Engineer: This site mixes greasy side chains with strand backbone that needs hydrogen-bond partners once water is displaced. How does a small helical binder satisfy both?

The target is a polyketide cyclase/dehydrase/lipid transport protein: MTEQDFALRYDRWFLPFSVPLGLGPRRARIRLAAGALEVRMGWAFRARIPLDAIRTAAPAPGRVTGWGVHGFAGDWLVNGSARGLVRLEVDPAASARMMGIPVPLRRLRLSVTDPAAFVAAVRSVA

The starting minibinder is: SLVEEVLRLFREMLKLQANGNSEESRKEYERLRREARKTLRKIFEEVRKSGSSRKAARIAALLAAAFHTVFAP

Predicted starting complex, target first:
């Protein structure tokens, strides 16, 4: 499988705060590789989602509850921007880590610099 | 201490995020979030009032940053 990297999208106003908080682009990753989608945002969030567990991938414009990592009950938002939102449905739930604590991941929204390319890539391998 | 209290609240909030899937667990999470916000406010008041060190102010800032980027909107 060819590895593909995608960029987490950051709003211009959030970007200068994200870096000193340890959540900036250099500590973020969205990577399709080796049968899994890897997602990381700094110290706050890490997940490895098996590709065969990704049921849907689609653009999901809408409001966000915050910037950073927010979630409850398997529903997670990992974003640096309110724009470029994509949504993944994951079943069976993947294991993610939130501040180092294992949490279930059933639905994930991400802000992506190129959401159409990301969705197409995920759909082609899932 | 107030710092220890905030850390305890964060741990309980993370447990609810990991294990909760009911309206009752969501309401408890929201209650703990309000309590953590209140406790953080007390920490900042203590830092402002006293001859608190730069270390104490830095710890308070880090706790607030964690709170706002992972627990509160």
């Amino acid at each position: 499988m060819t590895e593909q990297d995608f960029a987490l999208r950051y709003d211009r106003w959030f970007l200068p705060f994200s870096v000193p908080l340890g959540l900036g682009p250099r500590r973020a990753r969205i990577r399709l590789a080796a049968g899994a989608l890897e997602v990381r945002m700094g110290w706050a969030f890490r997940a490895r989602i098996p590709l065969d567990a990704i049921r849907t991938a689609a653009p999901a414009p809408g409001r966000v509850t915050g910037w950073g990592v927010h979630g409850f009950a398997g529903d997670w938002l990992v974003n640096g921007s309110a724009r470029g939102l994509v949504r993944l449905e994951v079943d069976p739930a993947a294991s993610a880590r939130m501040m180092g604590i294992p949490v279930p991941l059933r639905r994930l929204r991400l802000s992506v610099t190129d959401p159409a390319a990301f969705v197409a890539a995920v759909r082609s391998v899932a | 201490s107030l710092v220890e209290e905030v850390l305890r609240l964060f741990r309980e909030m993370l447990k609810l995020q990991a294990n909760g899937n009911s309206e009752e667990s969501r309401k408890e999470y929201e209650r703990l979030r309000r309590e953590a916000r209140k406790t953080l406010r007390k920490i900042f008041e203590e830092v402002r009032k006293s001859g608190s060190s730069r270390k104490a102010a830095r710890i308070a800032a880090l706790l607030a940053a964690a709170f706002h980027t992972v627990f509160a909107p």

Analyst: All structures here are predicted, and the binding verdicts are computed from them, not measured. Initially, binder L14, A18, V70 and F71 cover a hydrophobic patch formed by target W43, M98, M99, I101 and V103. Binder R26 and Y29 lie against target F72, while binder Q17, T69 and A72 hydrogen-bond to the target strand running from V69 to G71. Each mutant is built on the best design so far, the reference, and compared with it.

Engineer: Do A18G and F71Y give better affinity than the starting design has?

Analyst: No, far poorer predicted affinity. Binder A18 rests on target V103 and binder F71 on target M99, but the mutant has no reliable docked arrangement. Glycine may loosen the first helix, or the new hydroxyl may be awkward to bury.

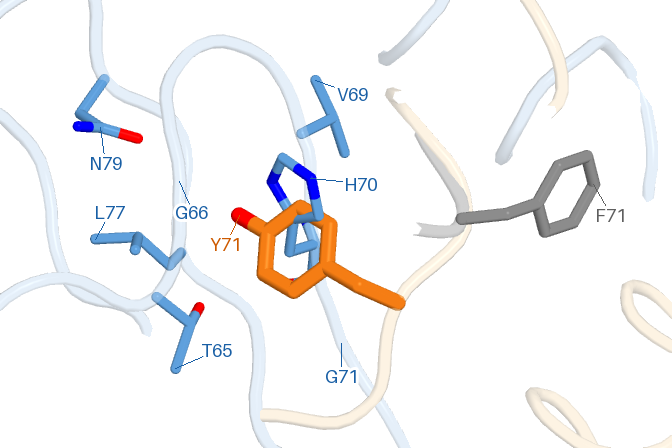
F71Y overlaid on the earlier pose near target T65, H70 and G71, with the old side chain gray, the new orange and target residues blue. Dashes in these pictures mark polar contacts in a single prediction; a bond that most other predictions lack is treated as absent in the text.

Engineer: If A18V and P73A go in, is the complex more or less stable?

Analyst: Less stable, by prediction. Binder V18 still meets target V103, and binder A73 settles against target T65, which proline only grazes. However, binder L14 loses target M99. The branched valine may nudge the first helix, though its effect isn't isolated.

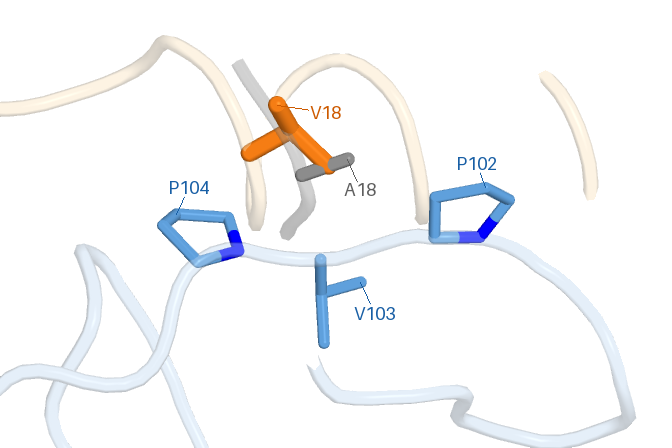
A18V beside target P102, V103 and P104.

Engineer: Good or bad for binding: Y29W, F71T and P73Y?

Analyst: Very bad in the model. No convincing complex forms to replace the one where binder Y29 meets target F72 and binder F71 meets target M99. Larger rings at 29 and 73 might crowd the interface, and threonine offers less hydrophobic surface.

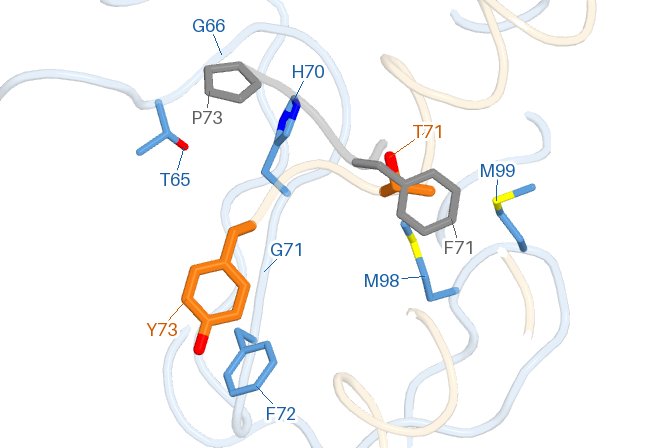
P73Y and F71T overlaid on the earlier pose near target T65, G66 and M99.

Engineer: Would I regret ordering S25A with V70F, binding-wise?

Analyst: No, predicted binding improves, and this becomes the reference. On the binder's third helix, F70 keeps valine's contacts with target W43, M98 and M99 and also reaches target A44 and V69. Binder 25 only skims target F72 either way, so better filling by the ring is the likelier cause. The gain comes despite binder T69 losing target L23 and binder F71 easing off target M99.

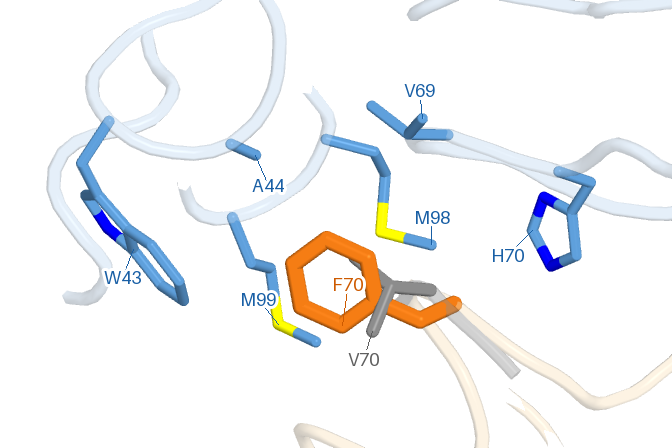
V70F among target W43, A44, V69, M98 and M99.

Engineer: Do L14E, A18R and F70Y give better affinity than the reference has?

Analyst: No, far poorer computed affinity, with no dependable pose. Binder L14 normally lies against target M98, M99 and I101, which offer a buried glutamate no compensation for lost water. The arginine and the tyrosine hydroxyl also bring polarity to greasy surroundings, so any of the three could contribute.

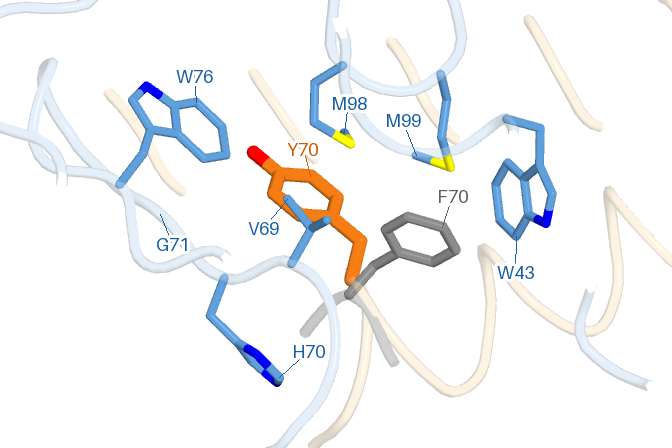
F70Y with target W43, V69, W76, M98 and M99.

Engineer: With K15R and T69A, is the complex more or less stable?

Analyst: More stable in the prediction, so both carry forward. Binder 15 has no lasting target contact either way. Binder A69 retains the backbone hydrogen bond to target V69, and binder F70 gains target L23. Alanine may favor the helix and leave the ring room to settle.

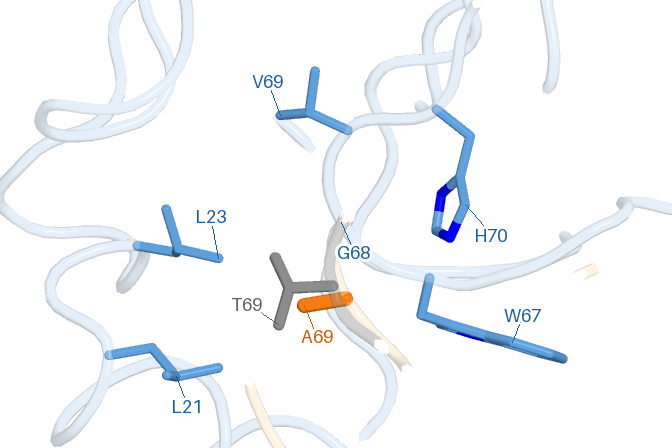
T69A near target L21, L23 and V69.

Engineer: Are A25S and I59K good or bad for binding?

Analyst: Neither, as modelled, so the reference stays. Binder 25 brushes target F72 as alanine or serine, and binder 59 makes no consistent contact. This supports V70F as the source of the earlier gain.

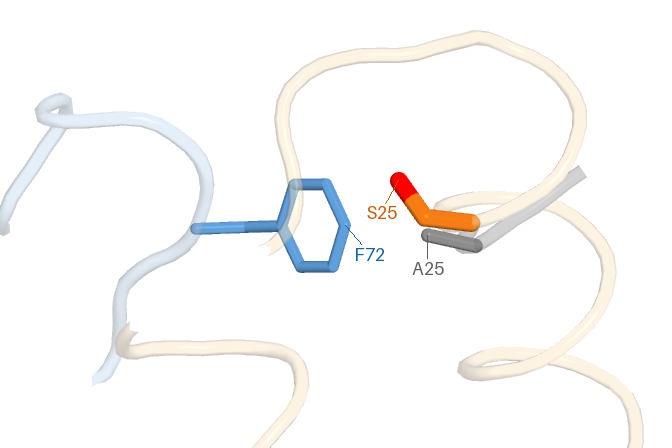
A25S beside target F72.

Engineer: Would I regret ordering Q17L, R26K and P73N?

Analyst: Probably; predicted binding gets much worse. Binder Q17 hydrogen-bonds to the backbone of target G71, and leucine trades that for packing against target F72, W76 and M98. Binder K26 keeps target F72, and binder N73 meets target T65. Stranding a polar backbone group plausibly costs more than the added packing repays, though the mutations aren't separated.

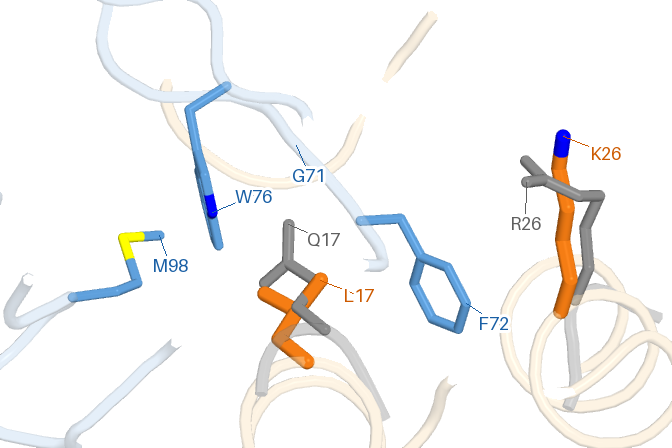
Q17L and R26K with target G71, F72, W76 and M98.

Engineer: Do F70R, F71I and A72I improve affinity?

Analyst: No, expected affinity is far poorer. Binder R70 abandons the hydrophobic pocket and bonds to the backbone of target T65, while binder I71 lands on target W13, F14 and F17. In this shifted pose, binder 68, 69 and 72 lose their hydrogen bonds to the target strand. The cost of burying a charge may drive the rearrangement.

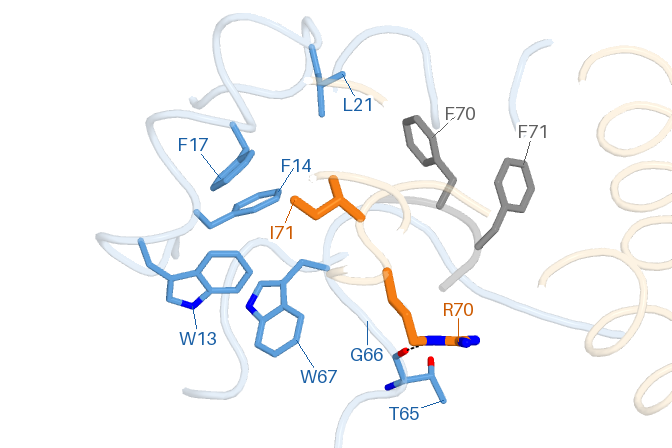
F70R and F71I near target W13, F14, F17 and T65, with the old binder overlaid on the new pose.

Engineer: If E12R, N21S and A65L go in, is the complex more or less stable?

Analyst: More stable, as computed, making this the reference. Binder A65 reaches only target L21, whereas leucine spans target F17 and L21, both helical residues. Binder R12 has no steady partner, and binder S21 merely grazes target F72 and A73. Leucine's extra hydrophobic coverage is the most plausible explanation.

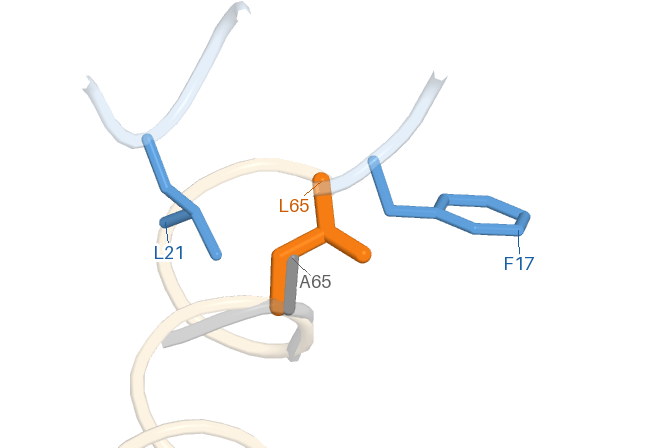
A65L with target F17 and L21.

Engineer: Good or bad for binding: L14F and Y29G?

Analyst: Very bad, by prediction, and the binder finds no credible placement. A rigid ring may not fit where binder L14 nestles against target M98, M99 and I101. Glycine also removes a side chain from against target F72 and could weaken the binder's second helix.

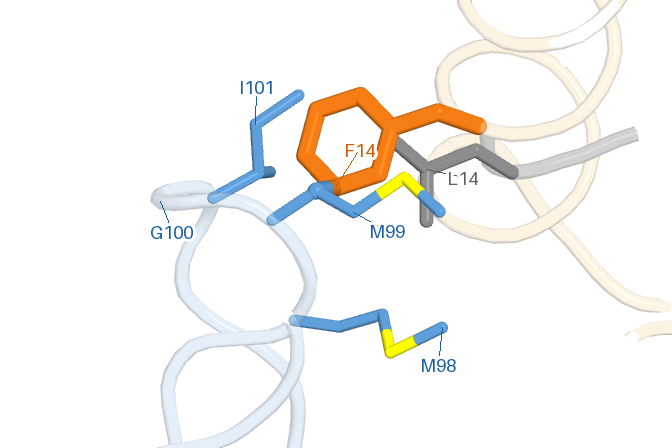
L14F beside target M98, M99 and I101.

Engineer: Are S52G and F67Y an order I'd regret?

Analyst: Not really; modelled binding is about unchanged, and the reference stays. Neither binder position, 52 in a loop or 67 on the third helix, steadily engages the target before or after.

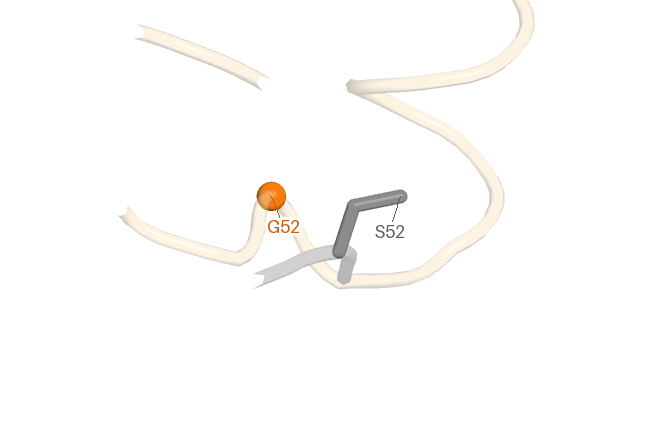
S52G, with no target residue near enough to draw.

Engineer: Do Y29F and F70S give better affinity than the reference has?

Analyst: No, far poorer predicted affinity. Binder F29 still lies against target F72, but binder S70 hardly reaches the pocket that phenylalanine fills, and binder L65 loses target F17. The vacated pocket is the likely cause.

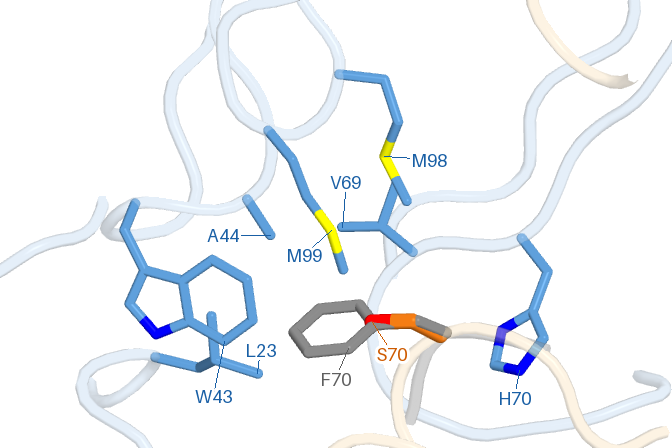
F70S among target L23, W43, A44, M98 and M99.

Engineer: With H68I and F70S, is the complex more or less stable?

Analyst: Much less stable in the model. The same losses at binder 70 and 65 recur, and binder 68 gives up its backbone hydrogen bond to target H70. Similar damage alongside different companion mutations points toward F70S.

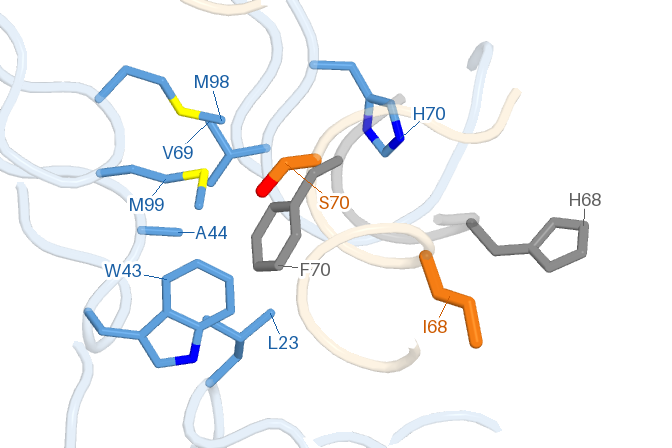
F70S and H68I with target W43, V69, H70 and M99.

Engineer: Good or bad for binding: L16Q, A18E and A69K?

Analyst: Very bad, as computed, with no trustworthy pose. In the reference, binder L16 skims target F72, binder A18 borders the nonpolar target stretch from I101 to P104, and binder A69 bonds to the target strand. Long, charged side chains may suit neither alanine site.

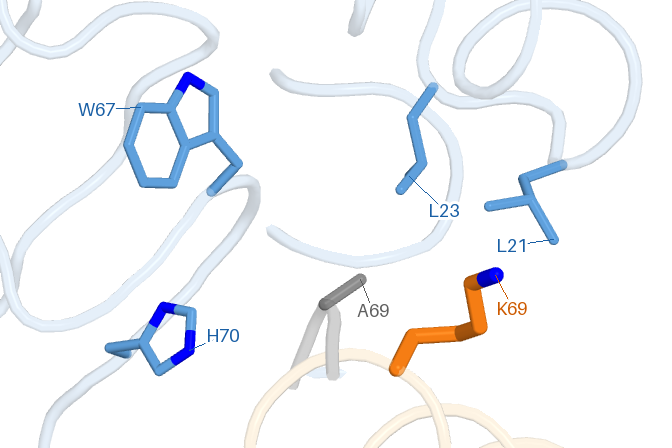
A69K near target L21, L23, W67 and H70.

Engineer: Would I regret ordering R26Q, A69V and F70I?

Analyst: Probably; predicted binding falls sharply. Binder I70 holds target W43 and M99 but loses target L23, A44, V69 and M98. Binder Q26 keeps target F72, and binder V69 adds target F14, L21 and L23. Extra packing next door apparently cannot replace the ring's reach, and two beta-branched residues may also strain the helix.

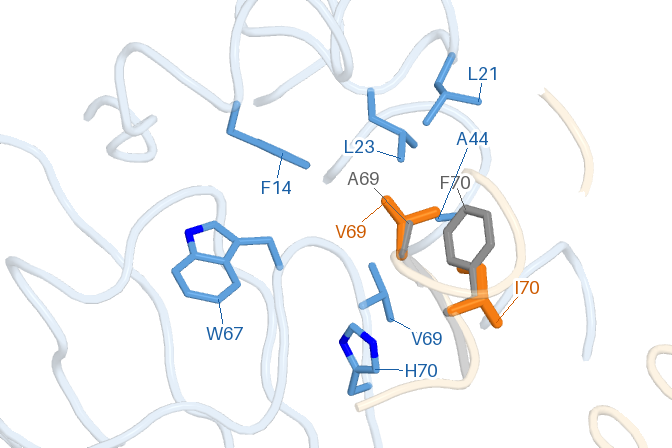
F70I and A69V with target F14, L21, L23, A44 and V69.

Engineer: Do A18T and F70Q improve affinity?

Analyst: No, expected affinity is far poorer, and no well-defined complex emerges. Glutamine offers a polar amide to the greasy pocket around target W43, a likely mismatch. Threonine adds branching near target V103 and may share the blame.

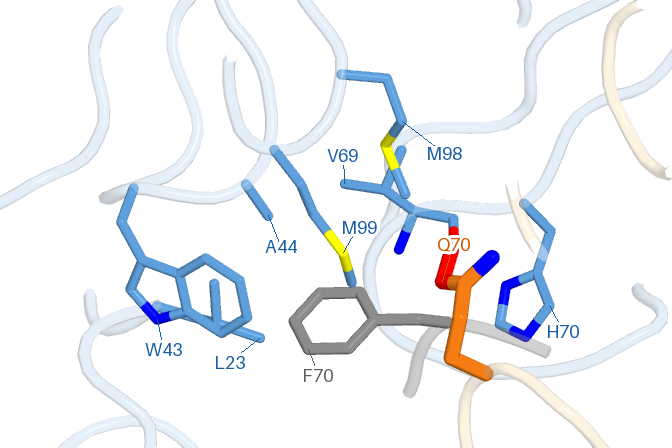
F70Q among target L23, W43, V69, M98 and M99.

Engineer: If R33Q and A64K go in, is the complex more or less stable?

Analyst: More stable by prediction, so both are kept. Neither binder position has a persistent target contact before or after, so the contacts don't explain the gain.

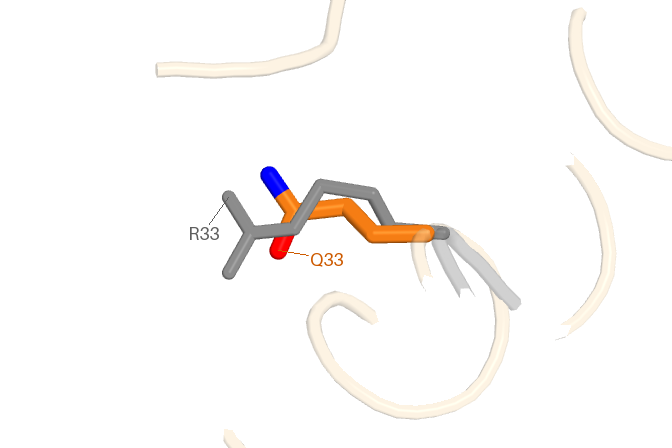
R33Q, with no target residue near enough to draw.

Engineer: Which design comes out best overall?

Analyst: That mutant, with far better predicted binding than the start. It carries E12R, K15R, N21S, S25A, R33Q, A64K, A65L, T69A and V70F.

Its sequence is: SLVEEVLRLFRRMLRLQANGSSEEARKEYERLQREARKTLRKIFEEVRKSGSSRKAARIAALLKLAFHAFFAP

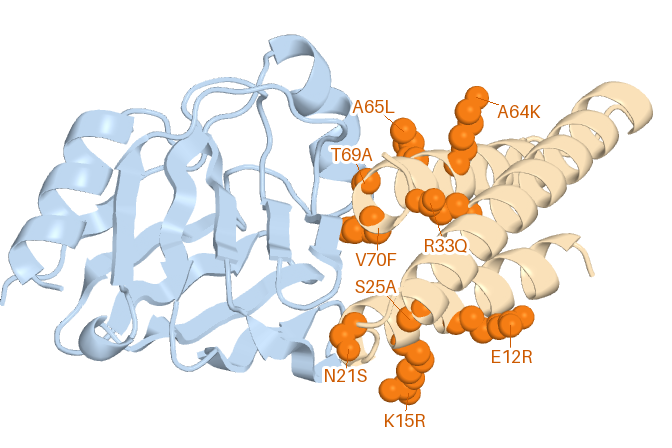
The final complex, with the target pale blue, the binder pale orange and side chains that differ from the start as orange spheres.

Engineer: What does this target want from a binder?

Analyst: The predictions favor well-fitted hydrophobic packing around a hydrogen-bonded target strand. The clearest preference is phenylalanine at binder 70, in the pocket of target L23, W43, A44, V69, M98 and M99. They also favor leucine at binder 65 against target F17 and L21, leucine at binder 14 against target M98, M99 and I101, and small alanines at binder 18 and 69. Binder R26 and Y29 cover target F72, and binder F71 meets target M99.

On the polar side, the favored design keeps binder Q17 bonded to the backbone of target G71, and the backbone of binder 68, 69 and 72 bonded to target V69 and H70.

Because the mutations come in groups, these individual preferences are inferences. The predictions argue against charges on the hydrophobic face, a smaller or more polar residue at binder 70, glycine at helical contact positions, and giving up a hydrogen bond to the strand for more packing.